# Mutating a helical minibinder against a PadR domain protein

The binder covered a largely helical surface of a PadR N-terminal domain-containing protein, a transcription regulator from *Phytohabitans suffuscus*. Helical stretches near either end of the target chain formed this surface, which mixed exposed hydrophobic side chains with charged and polar ones.

Target sequence: MPHNPGRLVLTLTMAKVLRPFLEEPCAPRYGAELIKKTGIPSGTMYPLLKQLRRAGYVESWKEDVDASDAKRPVRTMYLITALGRREAHQQLTELFAQILPRPNPPTVTDPGGILGGA

Starting binder sequence: SEDEEVFRRIIRILRRIEERGKSEEEEKEIVDKIKGMTREQRQRLLEMVEEEAEDYETYIQMAFRVLALAARAQ

Co-folded model of the target and the binder:
């Protein structure tokens, strides 16, 4: 492709969703597992997974089980793609660099001393 | 260099945290040092973390610790 119109720029929260896959790239995971591992609630997790899937950073599929045999609903499984791994790796440095210190007033506080002069 | 000495100290602390669990004093030290870093220094720190980590999983654990501590430094 001669032109890449844009990539999904990862937020810190998106990177946290991807972290379990970065640690074990070949391990598929389901949504409830990701919620438990990350602490990200379902109302936030599933929209994030949708964004990551649309960007091609993760793929998803229904697990190959019979729901009556498993005695539970069929799970949607997620796995990071090669693109997702590369982008997350590259963007970790950018994320850290972008978390800049709060612009506080440059006030030197000397609670027990006297500010010297001249 | 003085930057490299600071980065190596941070990496040493990060390694202890990943092996033994966190310490409030050690995390505070890292947060204070991150507050003083420029964008370029932060990029260099994470590059050194990648170079010095024993494997990719360790690199990821340390990188995310640094991200979490940087978020606290705001």

The 74-residue minibinder met the target mainly through its helices 3 and 4. All structures and binding effects described here came from computation, not from experiment. Each mutant was built on the working design, the best one found up to that point, and was compared with it. Mutations always refer to the binder.

## R39P and Q43R

The first mutant changed two residues in helix 3, where R39 rested on target A97 and Q43 on target T93 and A97. The pair was predicted to be beneficial, and both mutations entered the working design. The new residues kept those contacts, and R43 added a salt bridge to target E94. This charge pairing plausibly helped, although proline, which is often tolerated at the start of a helix, may also have contributed.

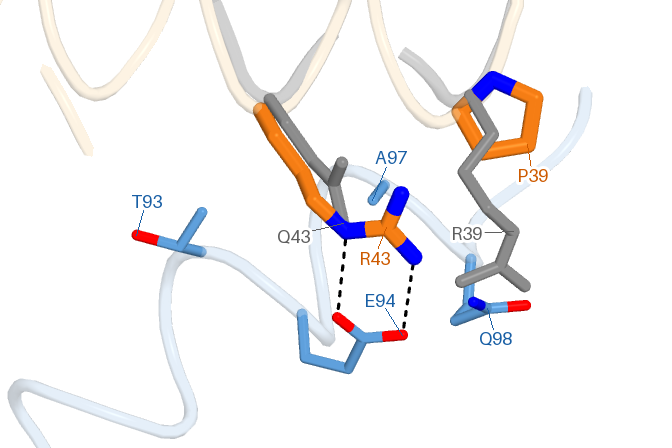
Q43R and R39P near target T93, E94, A97 and Q98, with old side chains in gray, new ones in orange and target residues in blue. Throughout, dashed lines are the polar contacts of just the one model drawn; the description keeps to bonds found in a majority of the models.

## R43M

Binder R43, which touched target T93 and A97 and paired with E94, was replaced by methionine. Predicted affinity was far lower. M43 reached only T93, and a new contact between binder Q74 and target P101 did not compensate. Methionine is long but uncharged, so length alone was apparently not enough here.

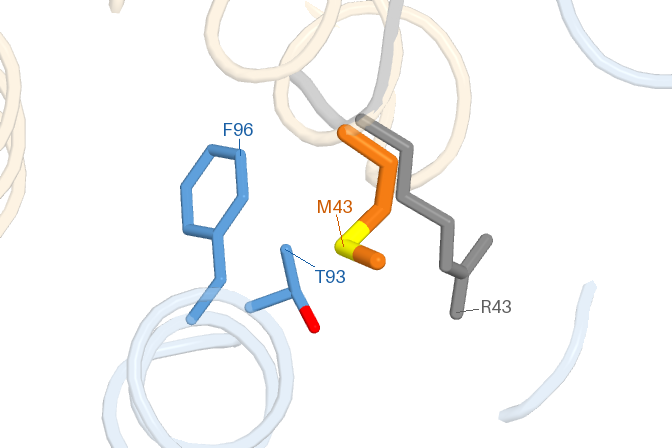
R43M near target T93 and F96, with the old binder overlaid on the new pose.

## Y59L and I60H

In helix 4, Y59 grazed target H89 and T93, while I60 lay against target L22 and E23. Changing both produced a large predicted loss. The model could no longer place the binder reliably. A polar histidine may have suited target L22 poorly, but its effect could not be separated from removal of the tyrosine ring.

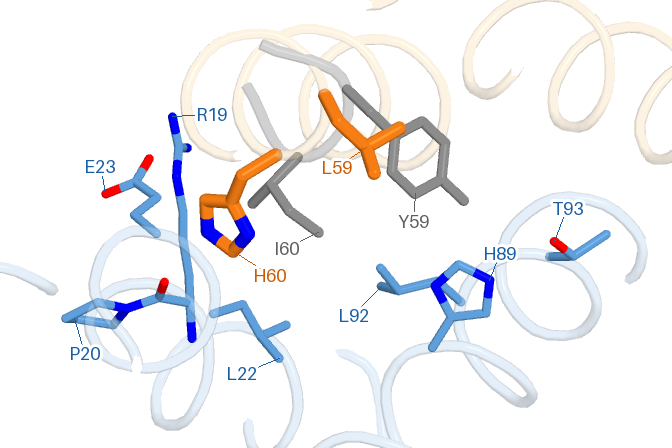
I60H and Y59L overlaid on the earlier pose, near target L22, E23, H89 and T93.

## K35E and R42K

K35, in helix 2, had no persistent contact with the target, whereas R42, in helix 3, touched target F96, A97 and L100. The combination was predicted to be neutral and was not kept. E35 stayed clear of the interface. K42 retained F96 and A97 and hydrogen-bonded to the backbone of target I99, suggesting that another long, positive side chain could serve in this setting.

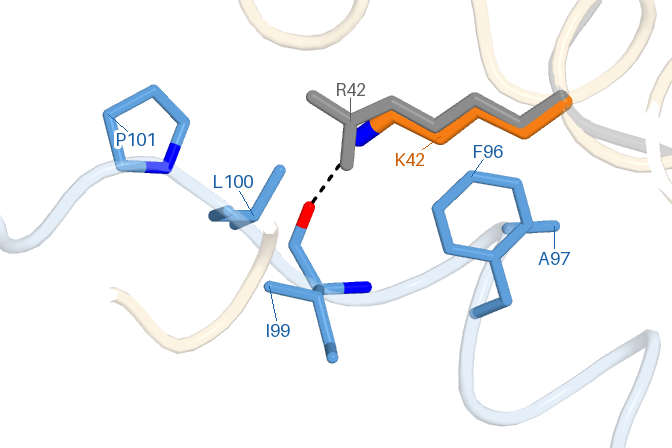
R42K beside target F96, A97, I99, L100 and P101.

## I34A

I34 reached from helix 2 to the ring of target F96. Shortening it to alanine was predicted to be strongly deleterious, and no dependable binding arrangement emerged. The isoleucine probably helped enclose the ring, and it may also have supported the packing of the binder's own helices.

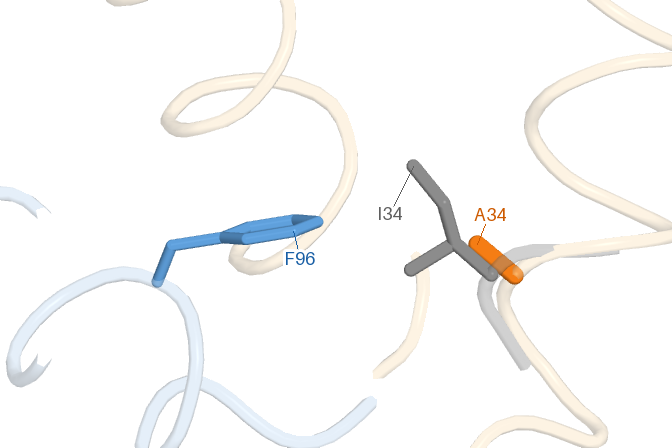
I34A overlaid on the earlier pose, beside target F96.

## L46V and F64W

L46, in helix 3, contacted target T93 and F96, and F64, in helix 4, nestled among target A15, R19, L22 and L92. With the first made smaller and the second larger, the mutant was much less likely to bind, by the model. Its position on the target was uncertain. Valine may have left a gap, or tryptophan may have crowded its site.

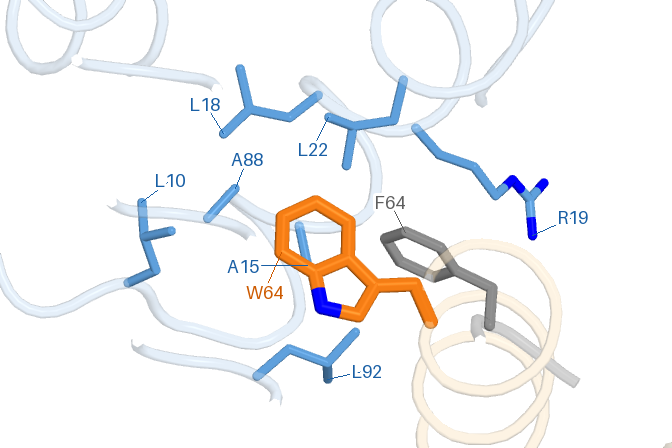
F64W among target residues including A15, R19, L22 and L92.

## R43H

This mutant put histidine in place of R43, the residue touching target T93 and A97 and bridging to E94. The result was a predicted loss. Like methionine, the shorter and mostly neutral histidine kept only T93. Together, these single mutations suggested that arginine's reach and positive charge both suited the site.

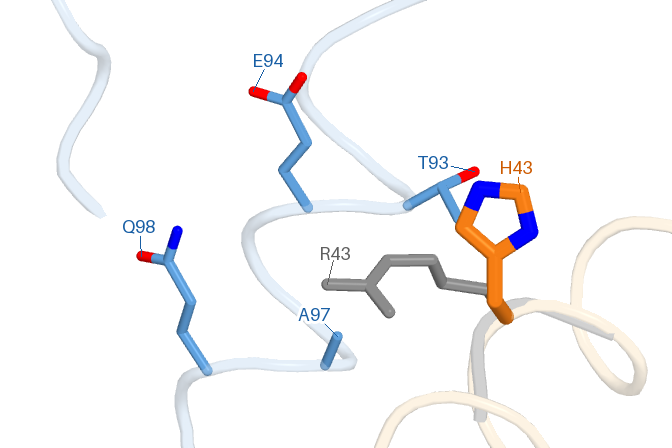
R43H near target T93, E94, A97 and Q98.

## A63M

A63, in helix 4, made no lasting contact with the target. With methionine there, predicted affinity was higher, and the mutation joined the working design. M63 reached target L92, probably filling hydrophobic space that alanine had left empty.

Other contacts adjusted too. Binder Y59 took over from Y56 in hydrogen-bonding to target H89, binder P39 gained target Q98, and binder E57 came close to the like-charged target E24.

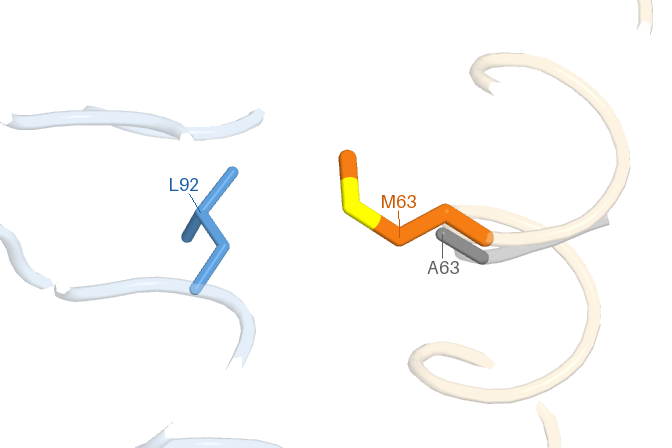
A63M beside target L92.

## R42K and L46M

By this stage, R42 touched target F96, A97 and L100 and hydrogen-bonded to the target backbone at A97, L100 and P101. L46 lay against target T93 and F96. Mutating both gave a large predicted loss.

M46 kept leucine's contacts, but K42 lost L100 and traded arginine's backbone bonds for a bond to target I99. Binder P39 also parted from target Q98 and R102. Lysine cannot match arginine's spread of hydrogen-bond donors, which may have mattered here. However, R42K had appeared in a neutral mutant earlier, so any cost probably depended on its surroundings.

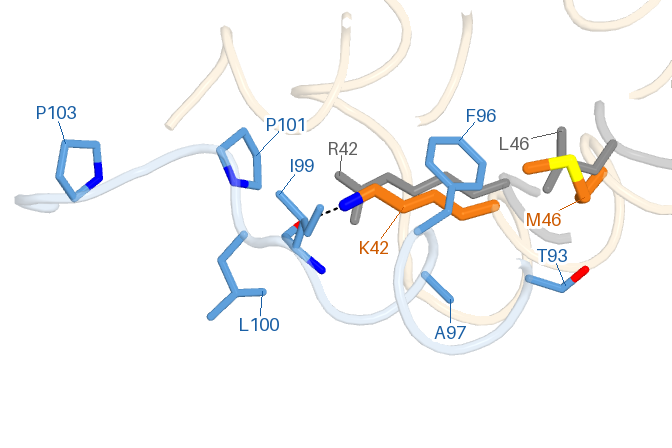
R42K and L46M near target T93, F96, A97, I99, L100 and P101.

## T38I and E57K

T38, in the loop before helix 3, only brushed target P103. E57, in helix 4, touched target E23 and sat near the negative charge of E24. The double mutant showed a predicted gain and became the working design.

I38 settled against P103, while K57 kept E23 and formed a salt bridge with E24. Added nonpolar contact and the exchange of repulsion for attraction were both plausible causes, and neither was tested alone.

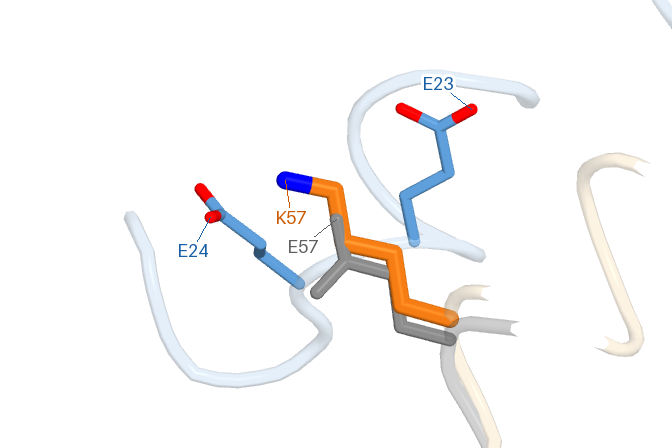
E57K beside target E23 and E24.

## E50Q and V66S

E50, in helix 3, hydrogen-bonded to target H89, and V66, in helix 4, bordered target F96. Replacing them was predicted to be deleterious. Q50 made only glancing contact with H89, and S66 still touched F96 but offered it a smaller, polar surface. Binder I38 and P39 also lost target P103 and R102, respectively. Either mutation could have been responsible.

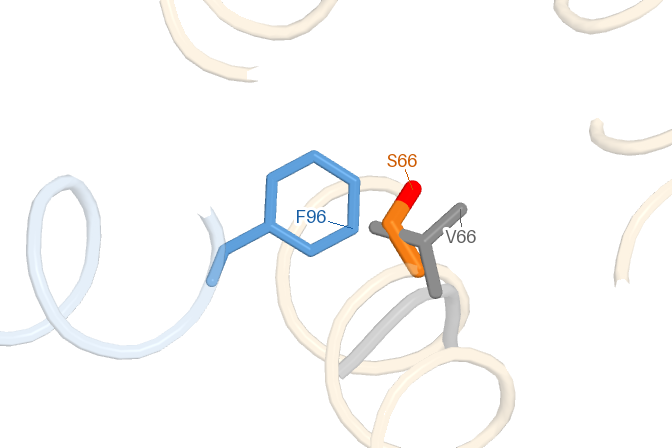
V66S beside target F96.

## L46Y and A70V

Both positions were enlarged: L46, which touched target T93 and F96, and A70, in helix 4, which touched target F96 and L100. Predicted affinity fell sharply. The binder shifted, leaving Y46 against F96 and A97 and V70 with no stable target contact. Binder I34 lost F96, and binder I38 lost P103. The space around F96 may have been too tight for the added bulk.

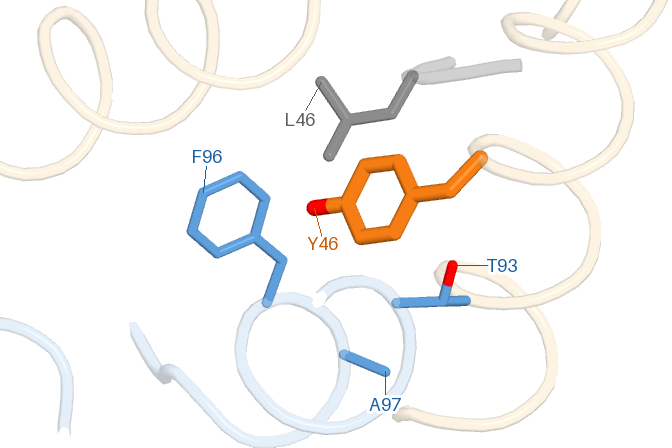
L46Y near target T93, F96 and A97.

## L46M and V66I

Here L46, next to target T93 and F96, became methionine, and V66, next to target F96, became isoleucine. Predicted affinity was essentially unchanged, so the working design stood. Both residues preserved their contacts, and binder I34 gained target L100. Modest hydrophobic substitutions seemed acceptable, and L46M alone was therefore an unlikely explanation for the earlier loss with R42K.

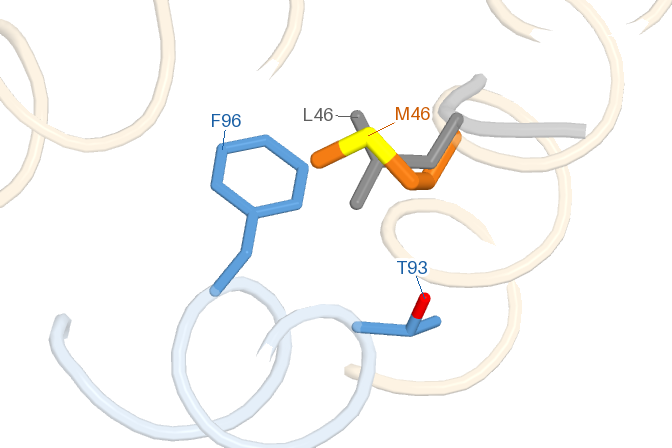
L46M beside target T93 and F96.

## P39A and I60T

P39 lay against target A97, Q98 and R102, and I60 against target L22 and E23. Substituting alanine and threonine made binding far less likely, by the model, which found no trustworthy placement for the mutant. Threonine keeps isoleucine's branching but is smaller and more polar, so it may have covered L22 less well. Losing the proline ring could also have mattered.

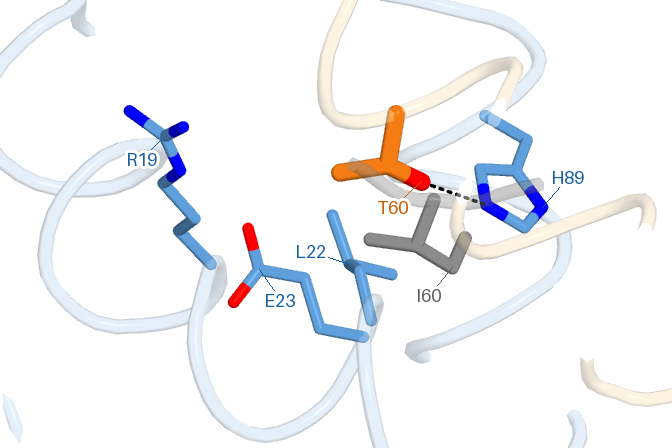
I60T near target R19, L22, E23 and H89.

## I38L and L67A

I38 contacted target P103, while L67, in helix 4, spanned target L12, L95 and F96. A large predicted loss followed their replacement. The binder moved, L38 had no regular target contact, and A67 touched only F96. Binder I34 lost F96, and binder P39 lost target A97 and Q98. Removing leucine's bulk from a hydrophobic cluster was a likely cause, though the loop mutation was not ruled out.

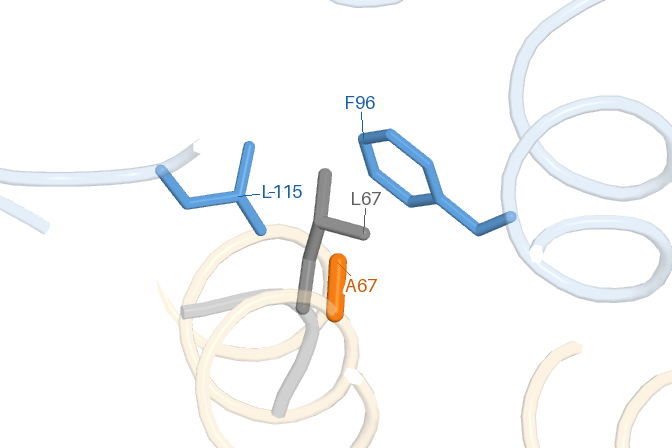
L67A near target F96 and L115, with the old binder overlaid on the new pose.

## E50L and F64E

This mutant exchanged E50, the hydrogen-bond partner of target H89, for leucine, and F64, which sat among target A15, R19, L22 and L92, for glutamate. It was predicted to be strongly deleterious, and its binding arrangement was unresolved. Leucine's side chain cannot hydrogen-bond, and glutamate probably suited a largely nonpolar site poorly, despite the nearby R19.

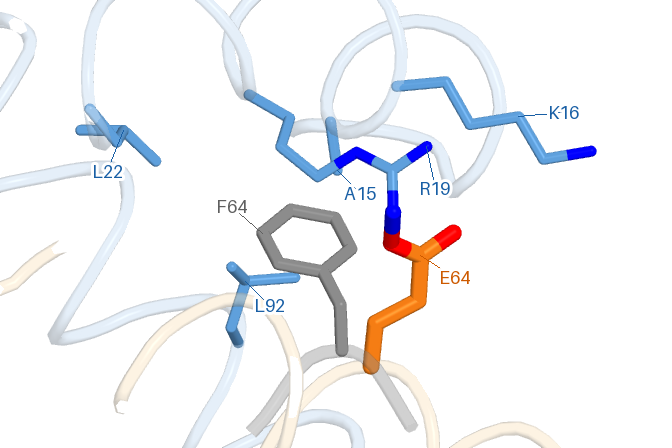
F64E among target A15, K16, R19, L22 and L92.

## F64T

F64 was next changed alone, putting threonine in place of the ring that contacted target A15, R19, L22 and L92. Predicted affinity was much lower, and the model again could not settle on a placement. This isolated the importance of F64. Threonine was probably too small and polar for the site, and the earlier tryptophan and glutamate mutants were consistent with a need for the right size as well as hydrophobicity.

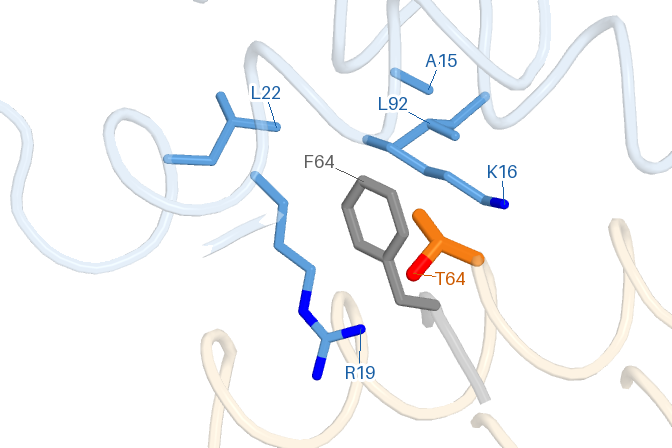
F64T among target A15, K16, R19, L22 and L92.

## P39M and I60L

P39, against target A97, Q98 and R102, became methionine, and I60, against target L22 and E23, became leucine. The predicted loss was large, with no reliable model of the complex. Both replacements were nonpolar, so shape or backbone rigidity may have mattered, but there were no contacts to explain the result. Every mutant that altered I60 fared badly, yet each also carried a second mutation.

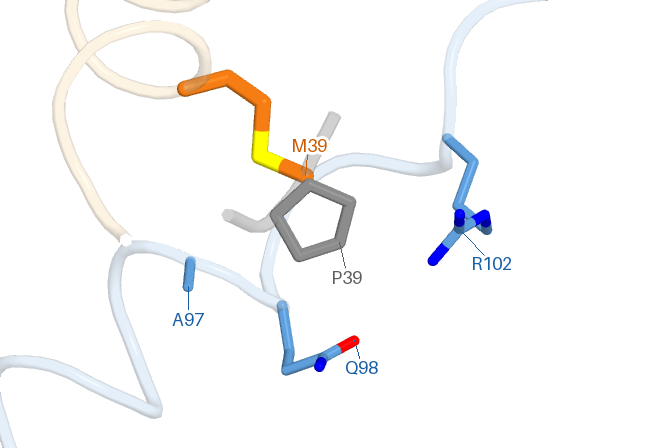
P39M overlaid on the earlier pose, near target A97, Q98 and R102.

## The final design

The best design carried T38I, R39P, Q43R, E57K and A63M. Its predicted affinity was far higher than that of the starting binder, and its interface was modelled with confidence.

Final binder sequence: SEDEEVFRRIIRILRRIEERGKSEEEEKEIVDKIKGMIPEQRRRLLEMVEEEAEDYKTYIQMMFRVLALAARAQ

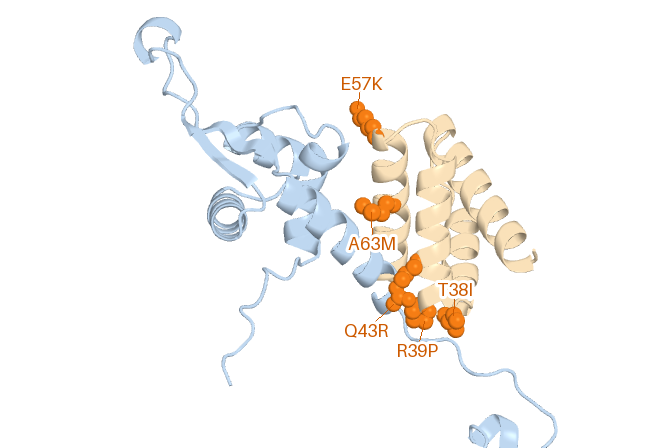
The whole final complex, with the target in pale blue, the binder in pale orange and side chains that differ from the start as orange spheres.

## What this target wants from a binder

The predictions favored a closely fitted hydrophobic center. Target F96 was surrounded by binder I34, L45, L46, V66, L67 and A70, with L67 also reaching target L12 and L95. Beside this cluster, binder F64 occupied the site between target A15, R19, L22 and L92, and M63 added contact with L92. Single mutations supported a substantial nonpolar side chain at 34, methionine over alanine at 63, and phenylalanine at 64. Methionine at 46 and isoleucine at 66 were tolerated together.

Around the rim, the predictions favored long, positive side chains facing the target's glutamates: R43 for target E94 and, on evidence from a double mutant, K57 for target E24. Paired mutations also supported keeping binder R42 for the target backbone around L100, E50 for target H89, I60 for target L22, and I38 and P39 for the target stretch from A97 to P103.

The changes to avoid, by the model, were shrinking I34 or F64 and removing the arginine at 43. Less certainly, the predictions also argued against shortening L67, adding bulk at 46 and 70, and placing polar side chains at 60 or 66.